The binder covers a surface of the KTSC domain-containing protein from Acetobacter orientalis where a helix bearing glutamates and a methionine lies beside loops from the N-terminal part of the chain. The binder is a nanobody, numbered sequentially. All structures and outcomes described here are computed, and none has been tested experimentally.

Target sequence: MLFNTIVTRPLMISGSSVISSAEYDASILELTITFRRGQTYTYSGVSLKVAEGLEMATSPGAYYDARIRGHYTRS

Starting nanobody: QVQLQESGGGLVQAGGSLRLSCAVSGISVSLLSVYWYRQAPGKQRELVAIINSFGNIKYADSAKGRFTISRDNTKNTVYLQMDNLKPEDTAVYYCNALRGTDSYWGQGTQVTVSS

Predicted complex (target, then binder):
């Protein structure tokens, strides 16, 4: 098999005082967010559109509060 | 059947330029989020640039100011223009395309930058 193994990728998030980093796995629709306070949570059922919205947002923290927080199963 | 084919790699002297192409067949490129990755021997694959289906663009810090991603819907192709190349840019460059949960990869194109 010449195809490379699919892995989670870091989102290119900039300028957030709330979010330190995020990773997304499109194959299983999982978004993992690490907050600057140190907490890491994984959100299930997050579409590519929503994950890319977080990545492209002018304010990733505001986007998270509006579109992700409380909208998905968290672990 | 969706297929991605990279081209445009080669050997170039430091300071030079190359344009990579990711030709898409089997689906309109306008439906895809397309990513350029690169991988040097013994290193982890790294994301270089993104153009999503809405045309939004992001670059890794290593690429900013030197690389430009673009899309030509009439040729169903995504490009990576690479300027002011450095030896540390030497890698195999891969394009990856996503639609929902579906992921497609090209076979890669070698870029070698000599000092």
């Amino acid at each position: 098999m010449l195809f490379n193994t699919i892995v989670t990728r870091p989102l290119m998030i900039s300028g957030s005082s709330v979010i330190s980093s995020a990773e997304y796995d499109a194959s299983i629709l999982e978004l993992t967010i690490t907050f600057r306070r140190g907490q890491t949570y994984t959100y299930s059922g997050v579409s590519l559109k929503v994950a890319e919205g977080l990545e492209m947002a002018t304010s990733p923290g505001a986007y998270y509060d509006a579109r992700i927080r409380g909208h998905y199963t968290r672990s | 059947q969706v297929q991605l084919q990279e081209s445009g790699g080669g050997l170039v002297q430091a300071g030079g330029s190359l344009r990579l192409s990711c030709a898409v067949s089997g689906i309109s490129v306008s439906l895809l989020s397309v990513y350029w990755y690169r991988q040097a021997p013994g290193k982890q694959r790294e994301l270089v640039a993104i153009i999503n289906s809405f045309g939004n663009i992001k670059y890794a810090d290593s690429a900013k100011g030197r690389f430009t991603i673009s899309r030509d819907n009439t040729k169903n192709t995504v490009y990576l223009q690479m300027d002011n190349l450095k030896p540390e840019d030497t890698a195999v460059y891969y394009c990856n395309a996503l639609r929902g949960t579906d992921s497609y990869w090209g076979q890669g194109t070698q870029v070698t930058v000599s000092s």

Initially, the nanobody's S33 and Y35 hydrogen-bond to target E52, while its CDR2 lies over target M12 and M56 and its CDR3 meets target L29 and L48. Mutations always refer to the nanobody, and each mutant is compared with the current lead, at first the starting design.

## T101R

T101R, in CDR3, scores level with the starting design. Arginine retains threonine's contact with target L29 and also reaches target S27, hydrogen-bonding to its backbone. The extra contact brings no evident gain, and the mutation is set aside.

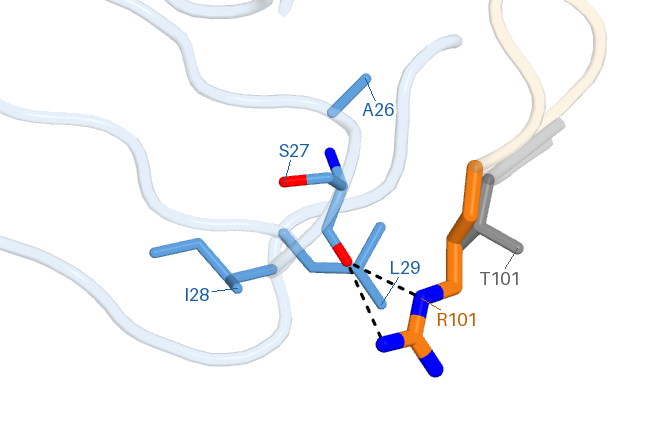
T101R near target S27 and L29, with the old side chain gray, the new one orange and target residues blue. Here and below, any dashes link polar atoms that lie close in one sampled model; a bond that most other predictions lack is treated as absent in the text.

## N56R

N56R, in CDR2, is predicted to bind more weakly. Both side chains rest against target M56, and arginine adds a hydrogen bond to its backbone, so the contacts do not explain the decline.

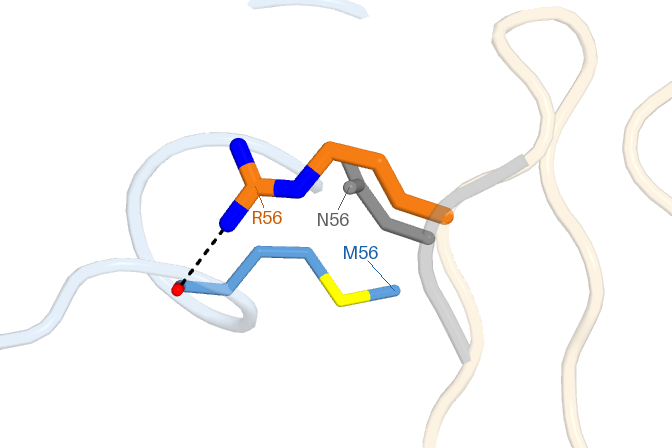
N56R beside target M56.

## I50H/I57T

The CDR2 pair I50H/I57T ranks worse than the starting design. Isoleucine 50 lies against target M12, whereas histidine also contacts target M56 and hydrogen-bonds to target E52 and E55. Position 57 only grazes the target either way. The nanobody's K58 loses its bond to the backbone of target M12, which may offset the gains.

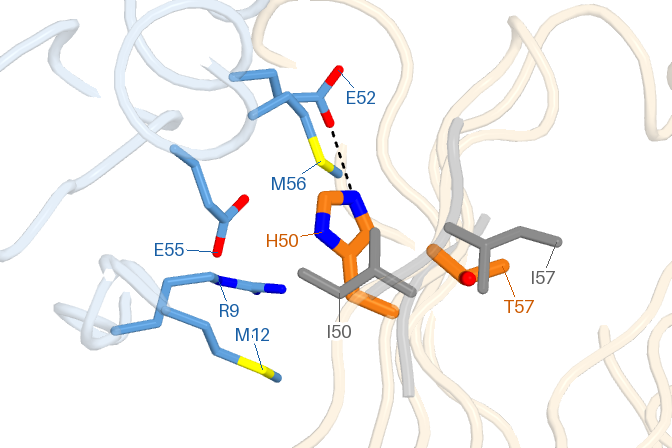
I50H/I57T with target M12, E52, E55 and M56.

## I50H

I50H alone is also inferior by the score. Histidine again extends the contact from target M12 to E52 and M56, and hydrogen-bonds to target E55. The decline therefore does not require I57T. In these surroundings, the new contacts may not repay the cost of burying a polar ring.

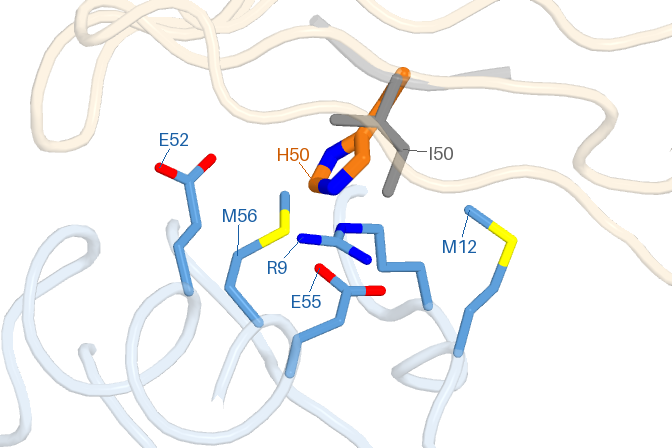
I50H among target M12, E52, E55 and M56.

## S33H/Y35E/N52R/T101M

Predicted affinity is far lower for S33H/Y35E/N52R/T101M. The mutant cannot be placed reliably on the target, so its contacts are unknown. It replaces both CDR1 residues that bond to target E52, one with a like-charged glutamate, but the four effects cannot be separated.

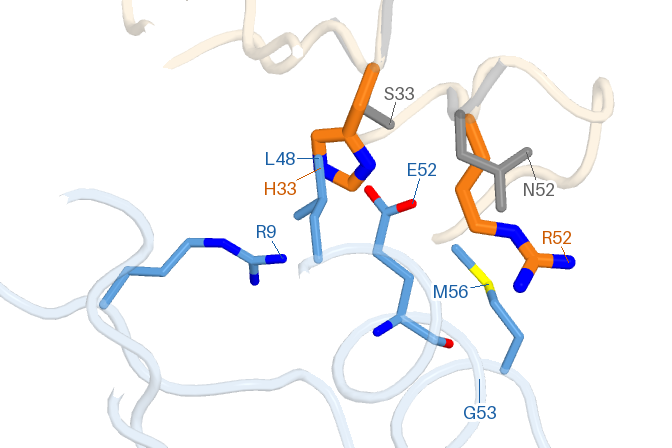
N52R and S33H, laid onto the earlier pose, near target R9, E52 and M56.

## K58Q

K58Q, in CDR2, scores far below the starting design and leaves the binding mode uncertain. Lysine lies along target M12 and M56 and hydrogen-bonds to the backbones of target M12 and E55. The shorter, neutral glutamine probably cannot reproduce this combination of a long hydrocarbon stem and a charged tip.

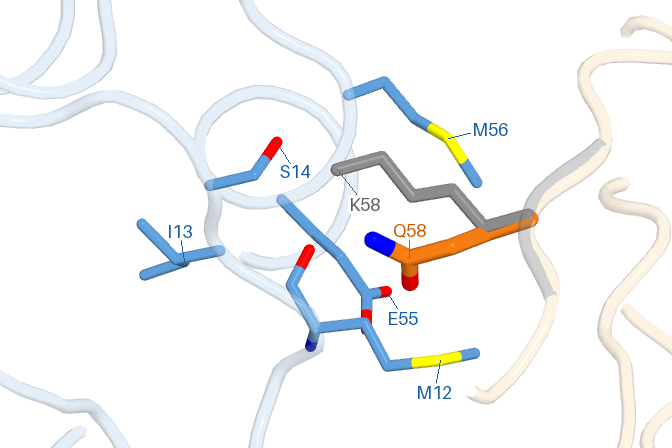
K58Q, laid onto the earlier pose, near target M12, E55 and M56.

## N52T/N56R

N52T/N56R is predicted to bind more tightly and becomes the current lead. Asparagine 52 only skims target E52 and M56, whereas threonine sits firmly against both. Arginine 56 bonds to the target M56 backbone as before, and the nanobody's I50 and F54 gain contacts with target M56 and E52, respectively. Since N56R alone ranks worse, N52T makes the difference here, plausibly because its compact, branched side chain fits closely against the helix.

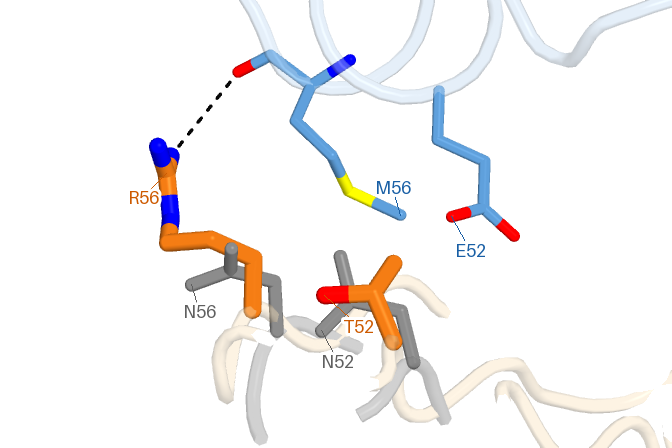
N52T/N56R beside target E52 and M56.

## S28T/K58R

S28T/K58R ranks worse than the current lead. Position 28, in CDR1, makes no lasting contact with either residue. Arginine 58 stays against target M12 and M56, but one of its backbone bonds moves from target M12 to M56, and the nanobody's F54 leaves target K49. Position 58 is the likelier cause, suggesting that positive charge alone does not substitute for lysine's geometry.

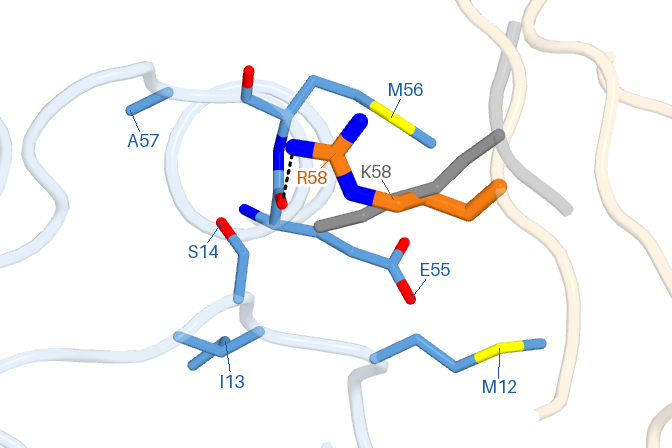
K58R with target M12, E55 and M56.

## T52S/R56L

T52S/R56L is predicted to bind much more weakly. Serine, lacking threonine's methyl group, loses target M56 and scarcely reaches target E52. Leucine still touches target M56 but cannot hydrogen-bond to its backbone. Either loss, or both, may loosen the grip of CDR2 on the helix.

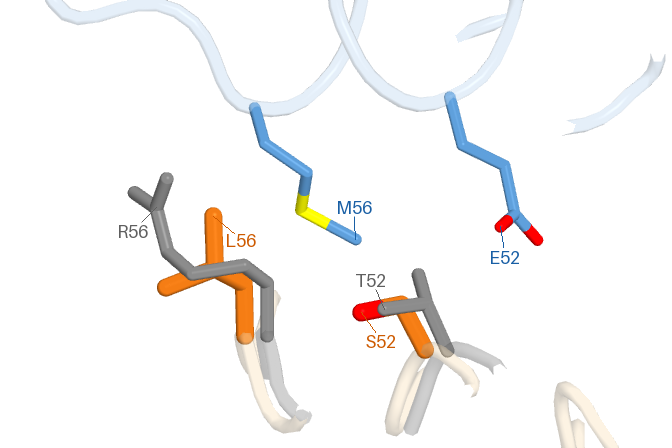
T52S/R56L beside target E52 and M56.

## S28T/I50H/I57T/T101R

S28T/I50H/I57T/T101R is superior by the score, and all four mutations are carried forward. Histidine 50 gives up isoleucine's contact with target M12, keeps target M56 and hydrogen-bonds to target E52 and E55. The nanobody's K58 gains a bond to target S14 and contact with E55, while its Y35 loses the bond to target E52 and its F54 leaves target K49 and E52. Contacts at positions 28, 57 and 101 are essentially unchanged.

I50H/I57T ranks worse in the starting design, so its effect may depend on the neighbouring T52 and R56. However, no single mutation can be credited.

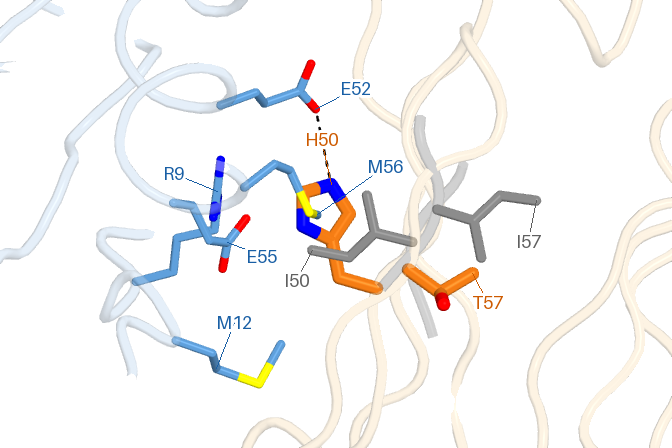
I50H/I57T with target M12, E52, E55 and M56.

## Y59R/L98M/S103P/Y104F

Y59R/L98M/S103P/Y104F scores far below the current lead. The clearest change is in CDR3, where leucine 98 rests on target L48 but methionine only brushes target I6, A26 and L48. Positions 59 and 103 remain marginal, and 104 has no stable contact. Looser hydrophobic packing may contribute, as may proline's restriction of the backbone.

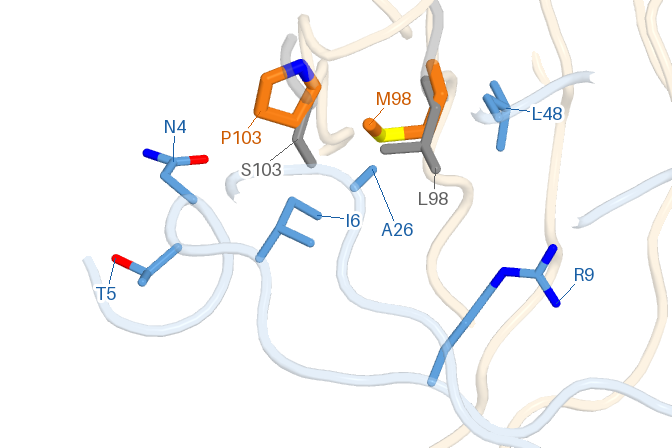
L98M and S103P near target I6, A26 and L48.

## Y59L

Predicted affinity is higher with Y59L, which joins the current lead. Tyrosine and leucine at this CDR2 position both make only glancing contact with target M12, so the contacts leave the gain unexplained.

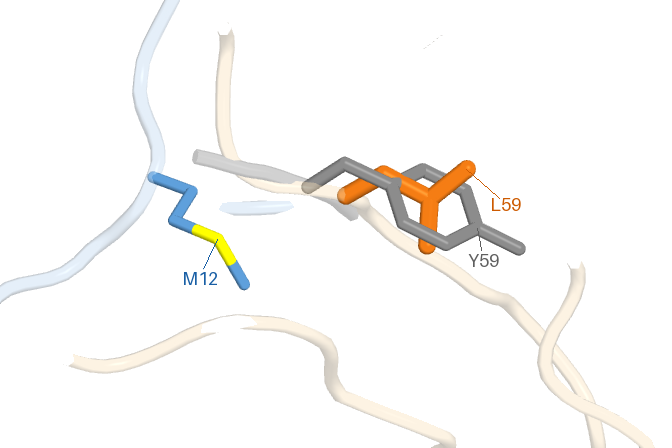
Y59L near target M12.

## H50K

H50K ranks worse than the current lead. Lysine forms salt bridges with target E52 and E55 in place of histidine's hydrogen bonds, and the framework's R45 gains contact with target F3, but position 50 no longer touches target M56. In this setting, a ring that both bonds and fills space appears to suit the site better than a flexible, charged chain.

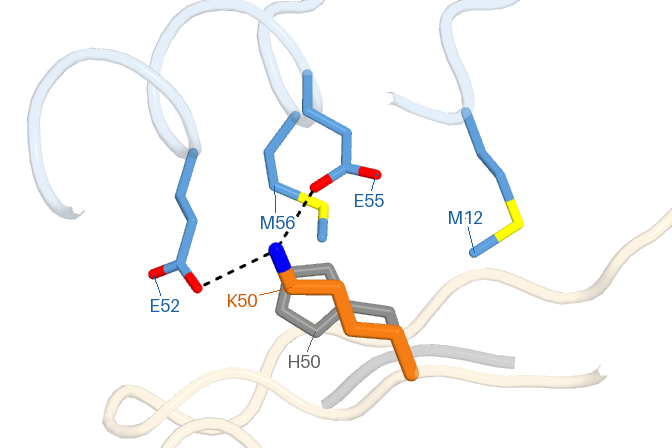
H50K among target E52, E55 and M56.

## S33R/Y35V/R56F/L98I

S33R/Y35V/R56F/L98I is far inferior by the score and yields no dependable model of the complex. The replaced residues bond to target E52 (position 33) and the M56 backbone (56), and lie against target R9 (35 and 98), A26 and L48 (98). With so much of the interface altered, the cause cannot be localized.

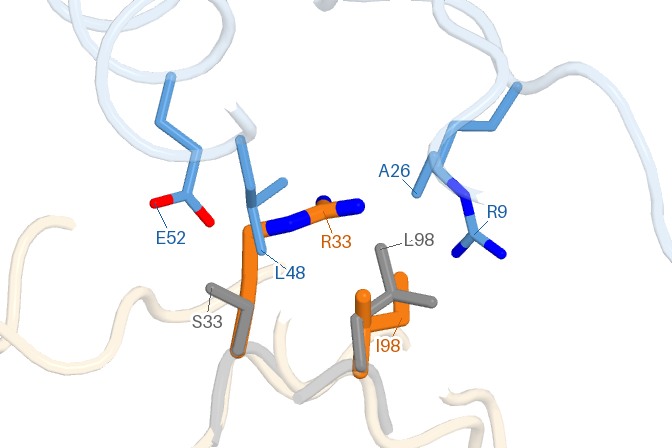
S33R and L98I, laid onto the earlier pose, near target R9, A26, L48 and E52.

## H50N/T57M

H50N/T57M is predicted to bind far more weakly. Asparagine keeps the bond to target E55 but loses histidine's contacts with target E52 and M56, while position 57 stays peripheral. The nanobody's Y35 gains bonds to target R9 and E52, but its Y37, L47 and K58 lose their interactions with target R9, P10 and S14, respectively. The smaller residue may leave the site underfilled, although T57M could also contribute.

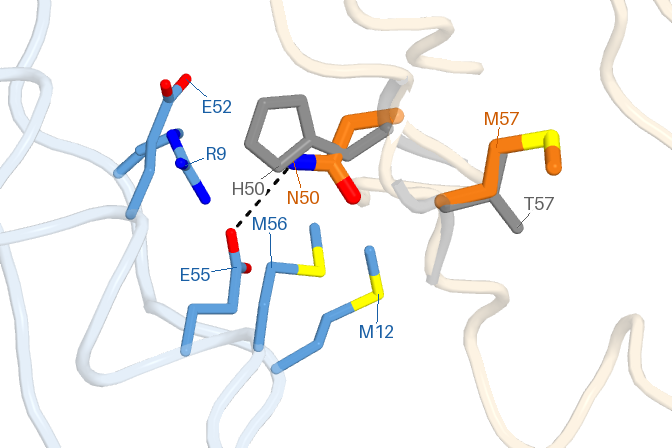
H50N/T57M with target E52, E55 and M56.

## K58L/L59W

K58L/L59W ranks far worse, and its position on the target is unresolved. Leucine cannot supply lysine's bonds to target S14 and the M12 backbone, and tryptophan adds bulk at a position that hardly meets the target. The result agrees with the other replacements of K58, though L59W may share responsibility.

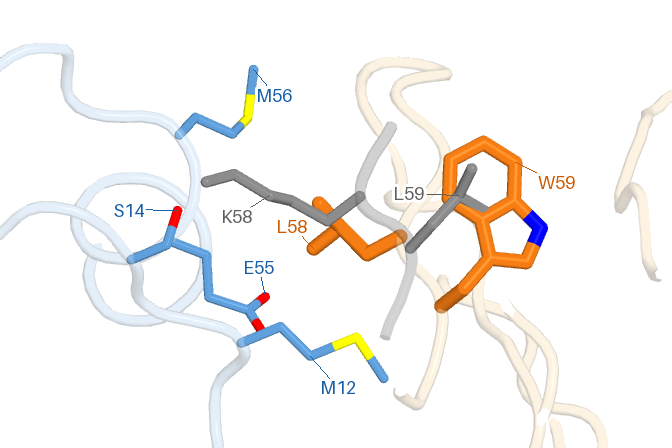
K58L/L59W, laid onto the earlier pose, near target M12, S14, E55 and M56.

## The resulting design and the target's preferences

The best design overall is S28T/I50H/N52T/N56R/I57T/Y59L/T101R, which scores far above the starting nanobody and has a confidently modelled interface.

Final nanobody: QVQLQESGGGLVQAGGSLRLSCAVSGITVSLLSVYWYRQAPGKQRELVAHITSFGRTKLADSAKGRFTISRDNTKNTVYLQMDNLKPEDTAVYYCNALRGRDSYWGQGTQVTVSS

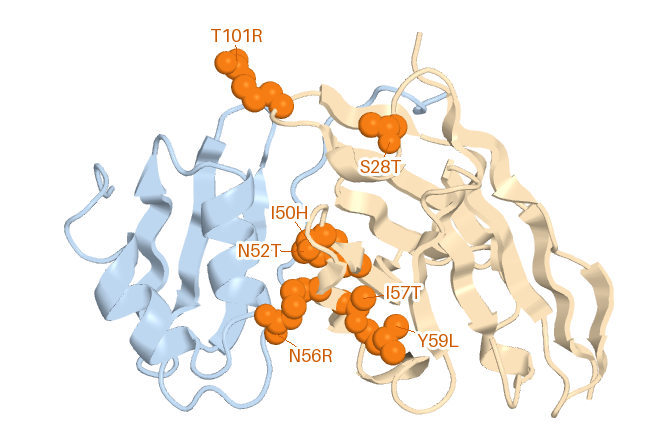
The final complex, with the target pale blue, the nanobody pale orange and side chains that differ from the start as orange spheres.

The predictions favor a CDR2 that combines close packing around target M56 with hydrogen bonds to nearby groups. They prefer lysine at 58, reaching target M12 and S14, and a compact, branched threonine at 52. In the final setting, histidine at 50 engages target E52 and E55, and arginine at 56 bonds to the target M56 backbone, although each ranks worse when introduced alone. Leucine is favored at 59 for reasons that remain unclear.

Around this core, the favored design keeps the small, polar S33 against target E52, the aromatic Y35 and Y37 at target R9, and the hydrophobic L47, L98 and W105 against target M12, L48 and F3, respectively. None of these is tested singly. The predictions argue against replacing K58, exchanging H50 for lysine or a smaller residue, trimming T52 while removing R56, or altering several of the surrounding contacts at once. An added hydrogen bond or salt bridge does not by itself raise predicted affinity.